# A nanobody against a HicA family toxin

Target, a bacterial type II toxin-antitoxin system HicA family toxin: MCLSRLIVGKYPSWNCRQLERRLKEIGCRLVRTSGGHRHYSNPFHPERLITFAWHPGDVPRGIIADIAEDLGVSRDEFYFKKF

Starting nanobody (VHH): EVQLVESGGGVVQPGGSLRLSCAASGFISSDDVLYWYRQAAGIERELIAAISGGGFTYYVDSVKGRFTISRDNSENTMYLQMNSLRAEDTGLYYCARQSGDDLVRIDGPPKISWGQGTLVTVSS

Predicted complex (target, then binder):
Amino acid sequence: MCLSRLIVGKYPSWNCRQLERRLKEIGCRLVRTSGGHRHYSNPFHPERLITFAWHPGDVPRGIIADIAEDLGVSRDEFYFKKF
Amino acid sequence: EVQLVESGGGVVQPGGSLRLSCAASGFISSDDVLYWYRQAAGIERELIAAISGGGFTYYVDSVKGRFTISRDNSENTMYLQMNSLRAEDTGLYYCARQSGDDLVRIDGPPKISWGQGTLVTVSS
Repeated sequence: MCLSRLIVGKYPSWNCRQLERRLKEIGCRLVRTSGGHRHYSNPFHPERLITFAWHPGDVPRGIIADIAEDLGVSRDEFYFKKF
Repeated sequence: EVQLVESGGGVVQPGGSLRLSCAASGFISSDDVLYWYRQAAGIERELIAAISGGGFTYYVDSVKGRFTISRDNSENTMYLQMNSLRAEDTGLYYCARQSGDDLVRIDGPPKISWGQGTLVTVSS
């Protein structure tokens, strides 16, 4: 009965592997894992780490928005800027 | 280890332009992140611009729209074009490099290599 995942708004759903691939493209590097979380260096704000829970399934959109903010880029740039 | 040497600093009037260069003594991977930092007297070194291997750029708000970072990997060189310079842009400008090599993973944060700095003075 529940509609299977519809993309609400213009942003795709990403799993943790897709998010990690994008982070690495931007220059973030895995620093450590701890307590089911992964921590990445922030190349644009070296005083901050980028942290999210590593699990199967989609990463909540709020988490991805927080990551873009921590990098100092817009969500549009984070999702869609080409290399 | 790759060594970095900055050049292009000098004395310029407010509103003027300078172009800084950062030459590397060795190979710069397309995976490396390259930086410009600035240090004014009595202040800690601050990041002002960065460019990722994929061409993603970052600028601190105070230079956004006035400074442009670029890289030429075939020449192992990075640039900072500085326009509309202001007195508060005066300082020692450093280039820096974070290696993108995931195979050289060390416990703790990524290692950054630093240049020696080039002085920019903006005064009338």

The site on the toxin includes a helix and the following segment (Arg22 to Val31), a loop from Ser41 to Pro46, and residues near the C terminus. Numbering is sequential along each chain. All structures and binding effects here are predicted by computation, and none has been measured.

Each candidate makes one substitution in the template, meaning the best nanobody so far.

## CDR3 and CDR1

Problem: What does isoleucine in place of Gln98 do in CDR3?

Solution: Predicted binding is stronger, and this candidate becomes the template. The starting nanobody has no reliable placement on the toxin, whereas Ile98 rests against target Pro46. A nonpolar side chain probably suits the proline ring better than an amide does.

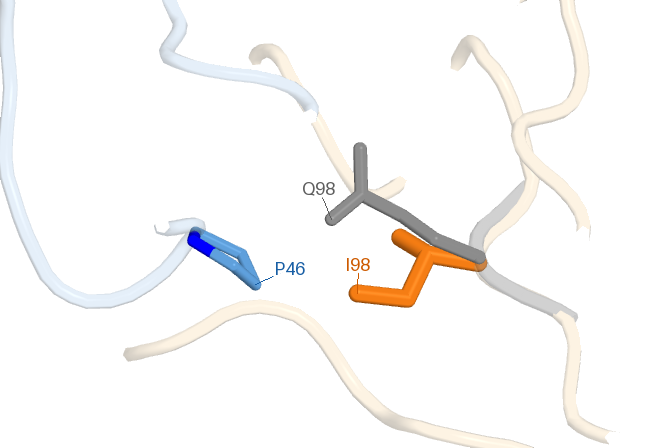
Isoleucine (orange) in place of Gln98 (gray) beside target Pro46 (blue), with the old binder overlaid on the new pose. These views use one predicted model apiece and draw its polar contacts as dashes; the discussion ignores those that don't recur across predictions.

Problem: How does aspartate in place of Tyr35, in CDR1, fare?

Solution: It is expected to reduce affinity. Tyr35 hydrogen-bonds to the backbone of target Pro43, and with aspartate the binding mode becomes uncertain. A short carboxylate is unlikely to replace the tyrosine hydroxyl as a donor.

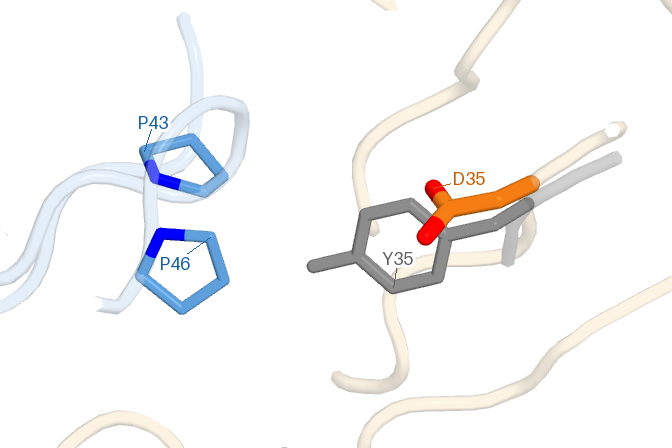
Aspartate in place of Tyr35, with target Pro43 and Pro46.

Problem: What follows from proline in place of Ile106 in CDR3?

Solution: Predicted binding is stronger, so Pro106 is kept. Isoleucine only grazes target Val31, and proline makes no lasting contact. The contacts do not explain the gain, though proline may restrain the loop helpfully.

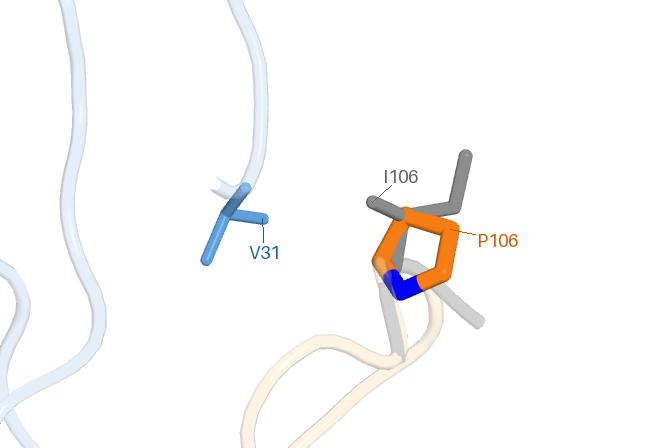
Proline in place of Ile106, with target Val31.

Problem: What happens with leucine in place of Tyr35 in CDR1?

Solution: Predicted binding is weaker. Leucine merely brushes target Pro43, losing the hydrogen bond, and binder Val104 loses contact with target Val31. Together with the aspartate result, this suggests that tyrosine's reach and hydroxyl matter.

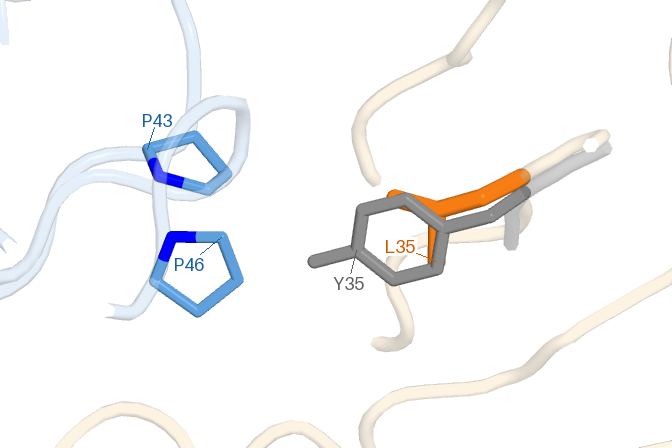
Leucine in place of Tyr35, with target Pro43 and Pro46.

## CDR2 and neighboring CDR1

Problem: How does alanine in place of Thr57, in CDR2, affect binding?

Solution: It is expected to enhance affinity and joins the template. Thr57 hydrogen-bonds to target Lys81 through both backbone and side chain, while alanine keeps only the backbone bond. The hydroxyl appears dispensable, but why its removal helps is unclear.

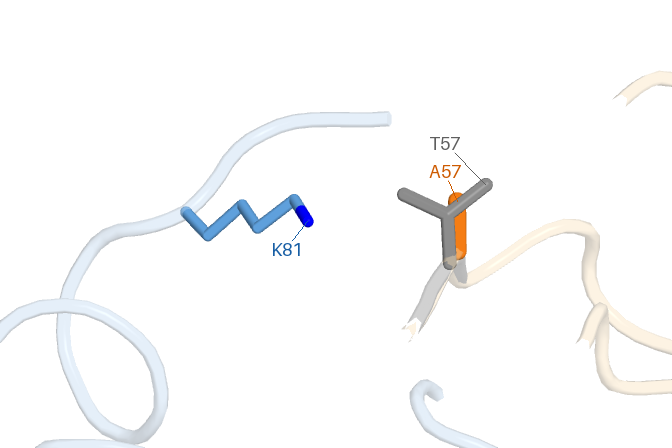
Alanine in place of Thr57, with target Lys81.

Problem: What does isoleucine in place of Val33 do in CDR1?

Solution: It weakens predicted binding. Both residues lie against target Pro43. Binder Asp31 gains a salt bridge to target Arg29, but binder Gly100 loses its backbone hydrogen bond to that arginine. The extra bulk may shift nearby contacts unfavorably.

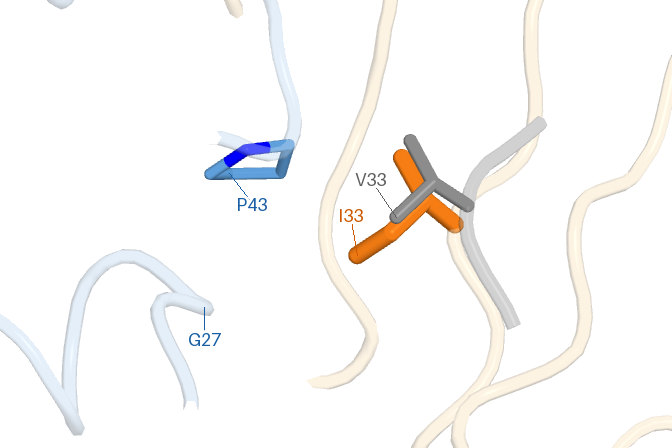
Isoleucine in place of Val33, with target Gly27 and Pro43.

Problem: What is the effect of threonine in place of Gly54 in CDR2?

Solution: Predicted binding is stronger, and Thr54 is carried forward. Glycine only skims target Glu25 and Phe83. Threonine hydrogen-bonds to the backbone of target Glu25, Ile26 and Gly27 and nestles against Glu25 and Gly27, while binder Ser52 gains contact with target Pro43. The new hydroxyl probably satisfies backbone groups exposed at the helix end.

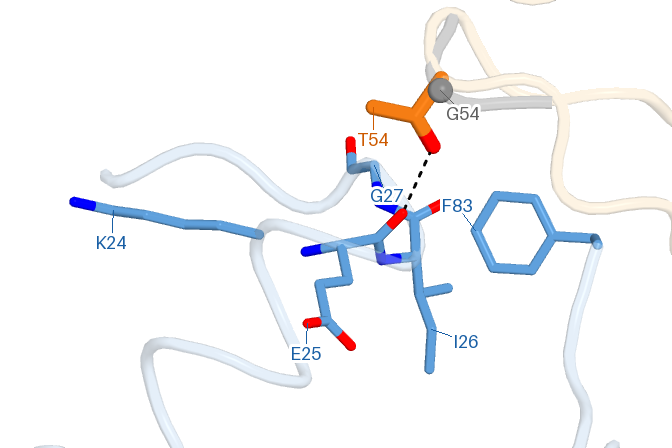
Threonine in place of Gly54, with target Lys24 to Gly27 and Phe83.

## Across the three binding loops

Problem: How does tyrosine in place of Asp101, in CDR3, fare?

Solution: Predicted binding is far weaker. Asp101 has only marginal contact with target Arg29, yet the tyrosine candidate cannot be placed reliably. That contact hardly explains the loss; charge or loop shape may be involved.

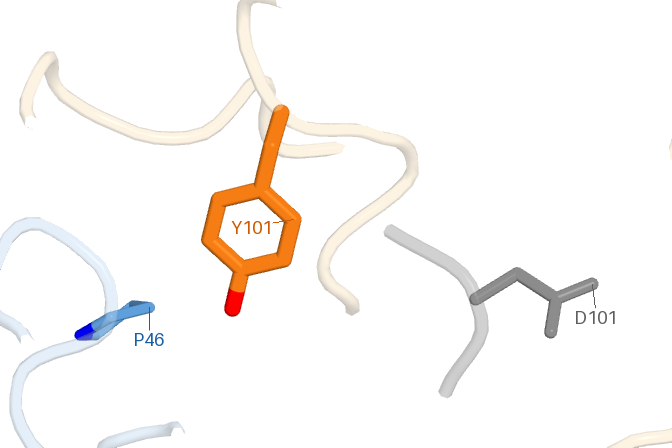
Tyrosine in place of Asp101, overlaid on the earlier design's pose, with target Pro46.

Problem: What comes of threonine in place of Ser52 in CDR2?

Solution: Predicted binding is about the same, so Ser52 stays. Both residues hydrogen-bond to the backbone of target Ile26 and contact Pro43 and Phe44. Threonine adds packing against target Ile26 and Gly27, so its methyl group seems tolerated without clear benefit.

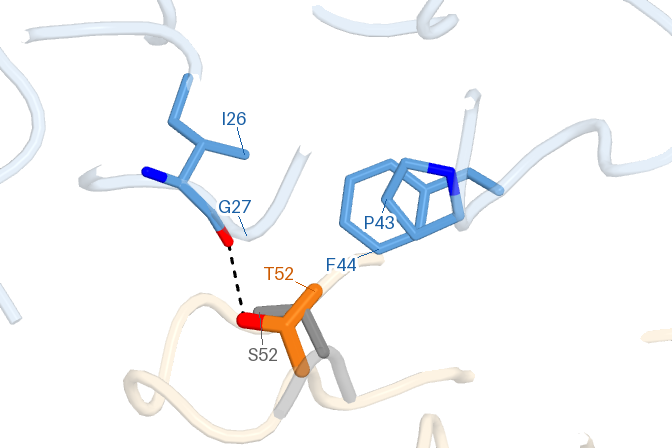
Threonine in place of Ser52, with target Ile26, Gly27, Pro43 and Phe44.

Problem: What does methionine in place of Val104 do in CDR3?

Solution: Expected affinity is essentially unchanged, and the template keeps valine. Either side chain lies against target Arg29 and Val31, suggesting that valine already covers this patch adequately. Binder Leu103 gains contact with target Pro46, to no evident advantage.

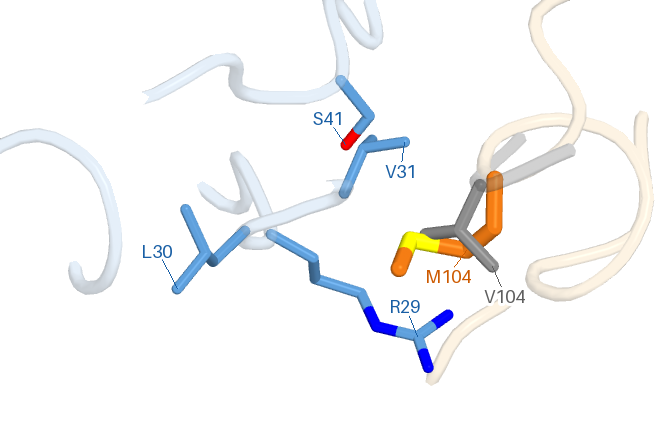
Methionine in place of Val104, with target Arg29, Leu30, Val31 and Ser41.

Problem: What happens with tryptophan in place of Val33 in CDR1?

Solution: It is expected to reduce affinity sharply. Valine sits against target Pro43, whereas tryptophan leaves no dependable binding mode. Both larger residues tried here do worse, which points to limited room.

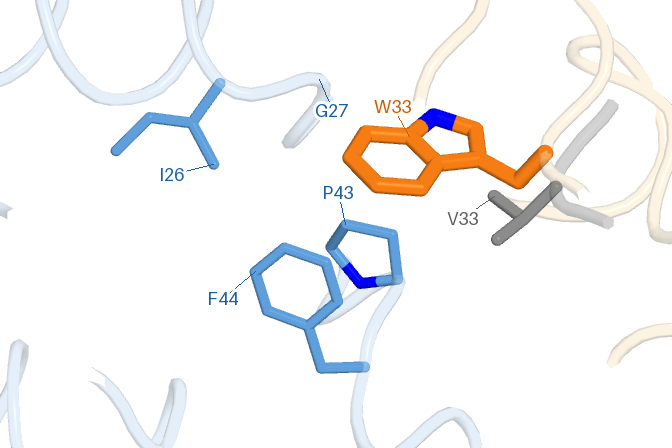
Tryptophan in place of Val33, with target Ile26, Gly27, Pro43 and Phe44.

Problem: How does tryptophan in place of Pro106, in CDR3, compare?

Solution: Predicted binding holds roughly level, so proline remains. Where proline has no steady partner, tryptophan spreads across target Val31 and Pro46 to Leu49. The added packing may be offset by losing proline's restraint on the loop.

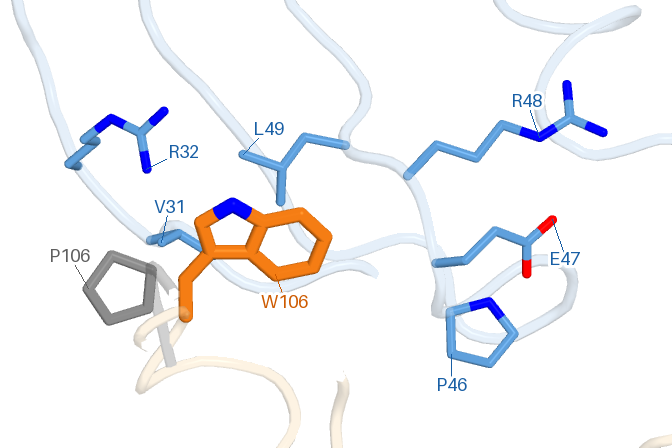
Tryptophan in place of Pro106, with target Val31, Arg32 and Pro46 to Leu49.

## CDR2 and CDR3 around the toxin's central loop

Problem: What follows from leucine in place of Ser52 in CDR2?

Solution: Predicted binding is much weaker. The hydrogen bond to target Ile26 persists, necessarily through leucine's backbone, and packing extends to Ile26 and Gly27. Binder Thr54 loses its hydrogen bond and packing with target Glu25, meeting Ile26 and Phe83 instead. Leucine's bulk may displace Thr54, a cost apparently not repaid by a new salt bridge between binder Asp31 and target Arg29.

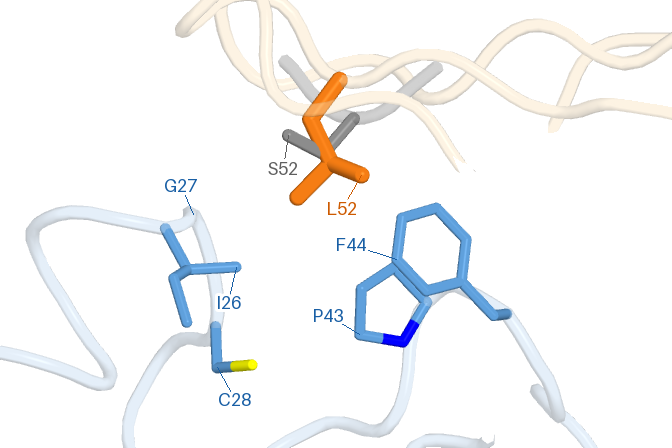
Leucine in place of Ser52, with target Ile26 to Cys28, Pro43 and Phe44.

Problem: What is the effect of valine in place of Leu103 in CDR3?

Solution: It is expected to reduce affinity. Leucine lightly touches target Val31, Ser41, Asn42 and Pro46, while valine settles against Ser41 alone. Leucine's longer reach may be worth more than one closer contact.

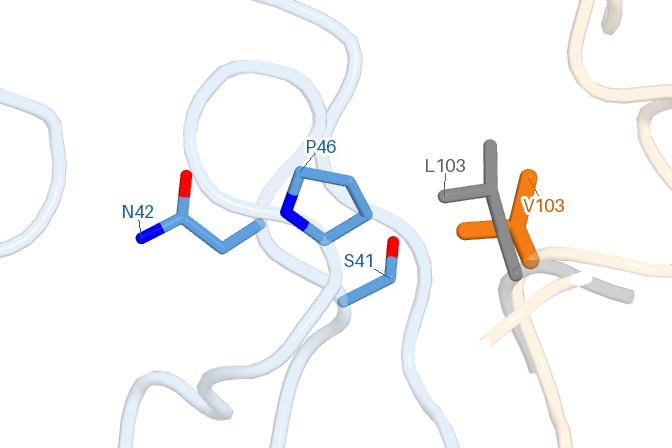
Valine in place of Leu103, with target Ser41, Asn42 and Pro46.

Problem: How does isoleucine in place of Phe56, in CDR2, fare?

Solution: Predicted affinity falls steeply. Phe56 fits against target Ile26, Phe44, Lys81 and Phe83, and the isoleucine candidate has no convincing placement. Spanning these separate segments probably takes a broad aromatic ring as well as hydrophobicity.

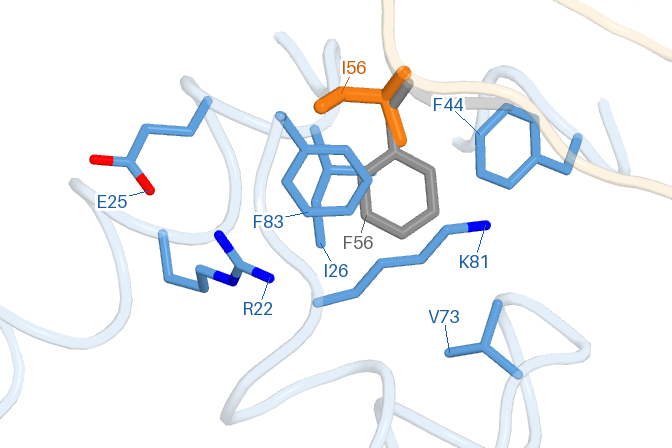
Isoleucine in place of Phe56, with target residues including Ile26, Phe44, Lys81 and Phe83.

Problem: What does glutamine in place of Ser52 do in CDR2?

Solution: It makes predicted binding far weaker. Serine's contacts with target Ile26, Pro43 and Phe44 give way to an uncertain binding mode. Since threonine is tolerated while leucine and glutamine are not, size seems to be the main constraint.

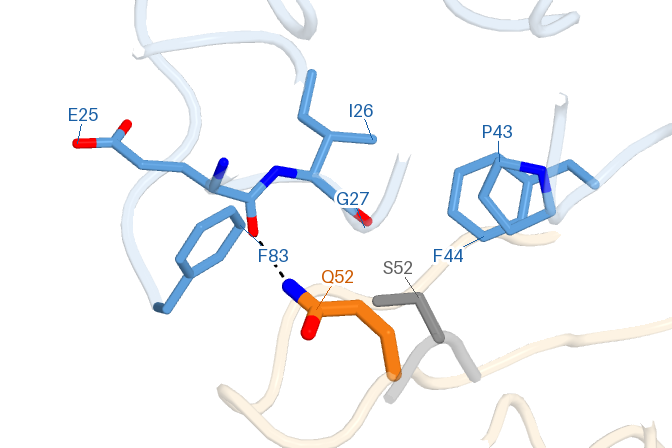
Glutamine in place of Ser52, with target Glu25 to Gly27, Pro43, Phe44 and Phe83.

## The whole interface

The best design carries Thr54, Ala57, Ile98 and Pro106. Its interface is modelled with confidence, and its predicted binding is far stronger than that of the starting nanobody.

Its sequence: EVQLVESGGGVVQPGGSLRLSCAASGFISSDDVLYWYRQAAGIERELIAAISGTGFAYYVDSVKGRFTISRDNSENTMYLQMNSLRAEDTGLYYCARISGDDLVRPDGPPKISWGQGTLVTVSS

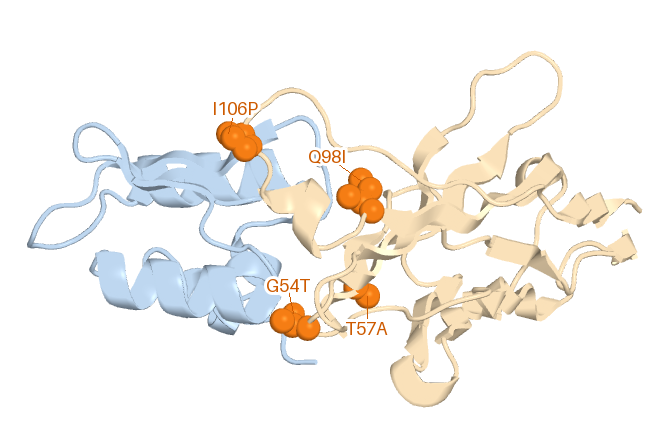
The final complex, with the target pale blue, the binder pale orange and side chains that differ from the start as orange spheres.

The predictions favor a binder that surrounds target Pro43, Phe44 and Pro46. On the binder, that means compact Val33 and hydrogen-bonding Tyr35 at the first proline, Ala50 and Tyr58 at the phenylalanine, and nonpolar Ile98 and Pro110 at the second proline. In CDR2 they favor serine or threonine at 52, threonine at 54 to meet the helix end, an aromatic ring at 56, and alanine at 57, whose backbone holds target Lys81.

Further out, binder Asp31, Gly100 and Val104 engage target Arg29, and framework Lys64 forms a salt bridge with target Glu77. In CDR3 the predictions favor keeping Asp101 and Leu103, and accept valine or methionine at 104 and proline or tryptophan at 106.

They argue against enlarging binder position 33, putting long side chains at 52 or tyrosine at 101, shortening Leu103, and giving up the rings of Tyr35 or Phe56. Extra contacts alone do not reliably strengthen predicted binding.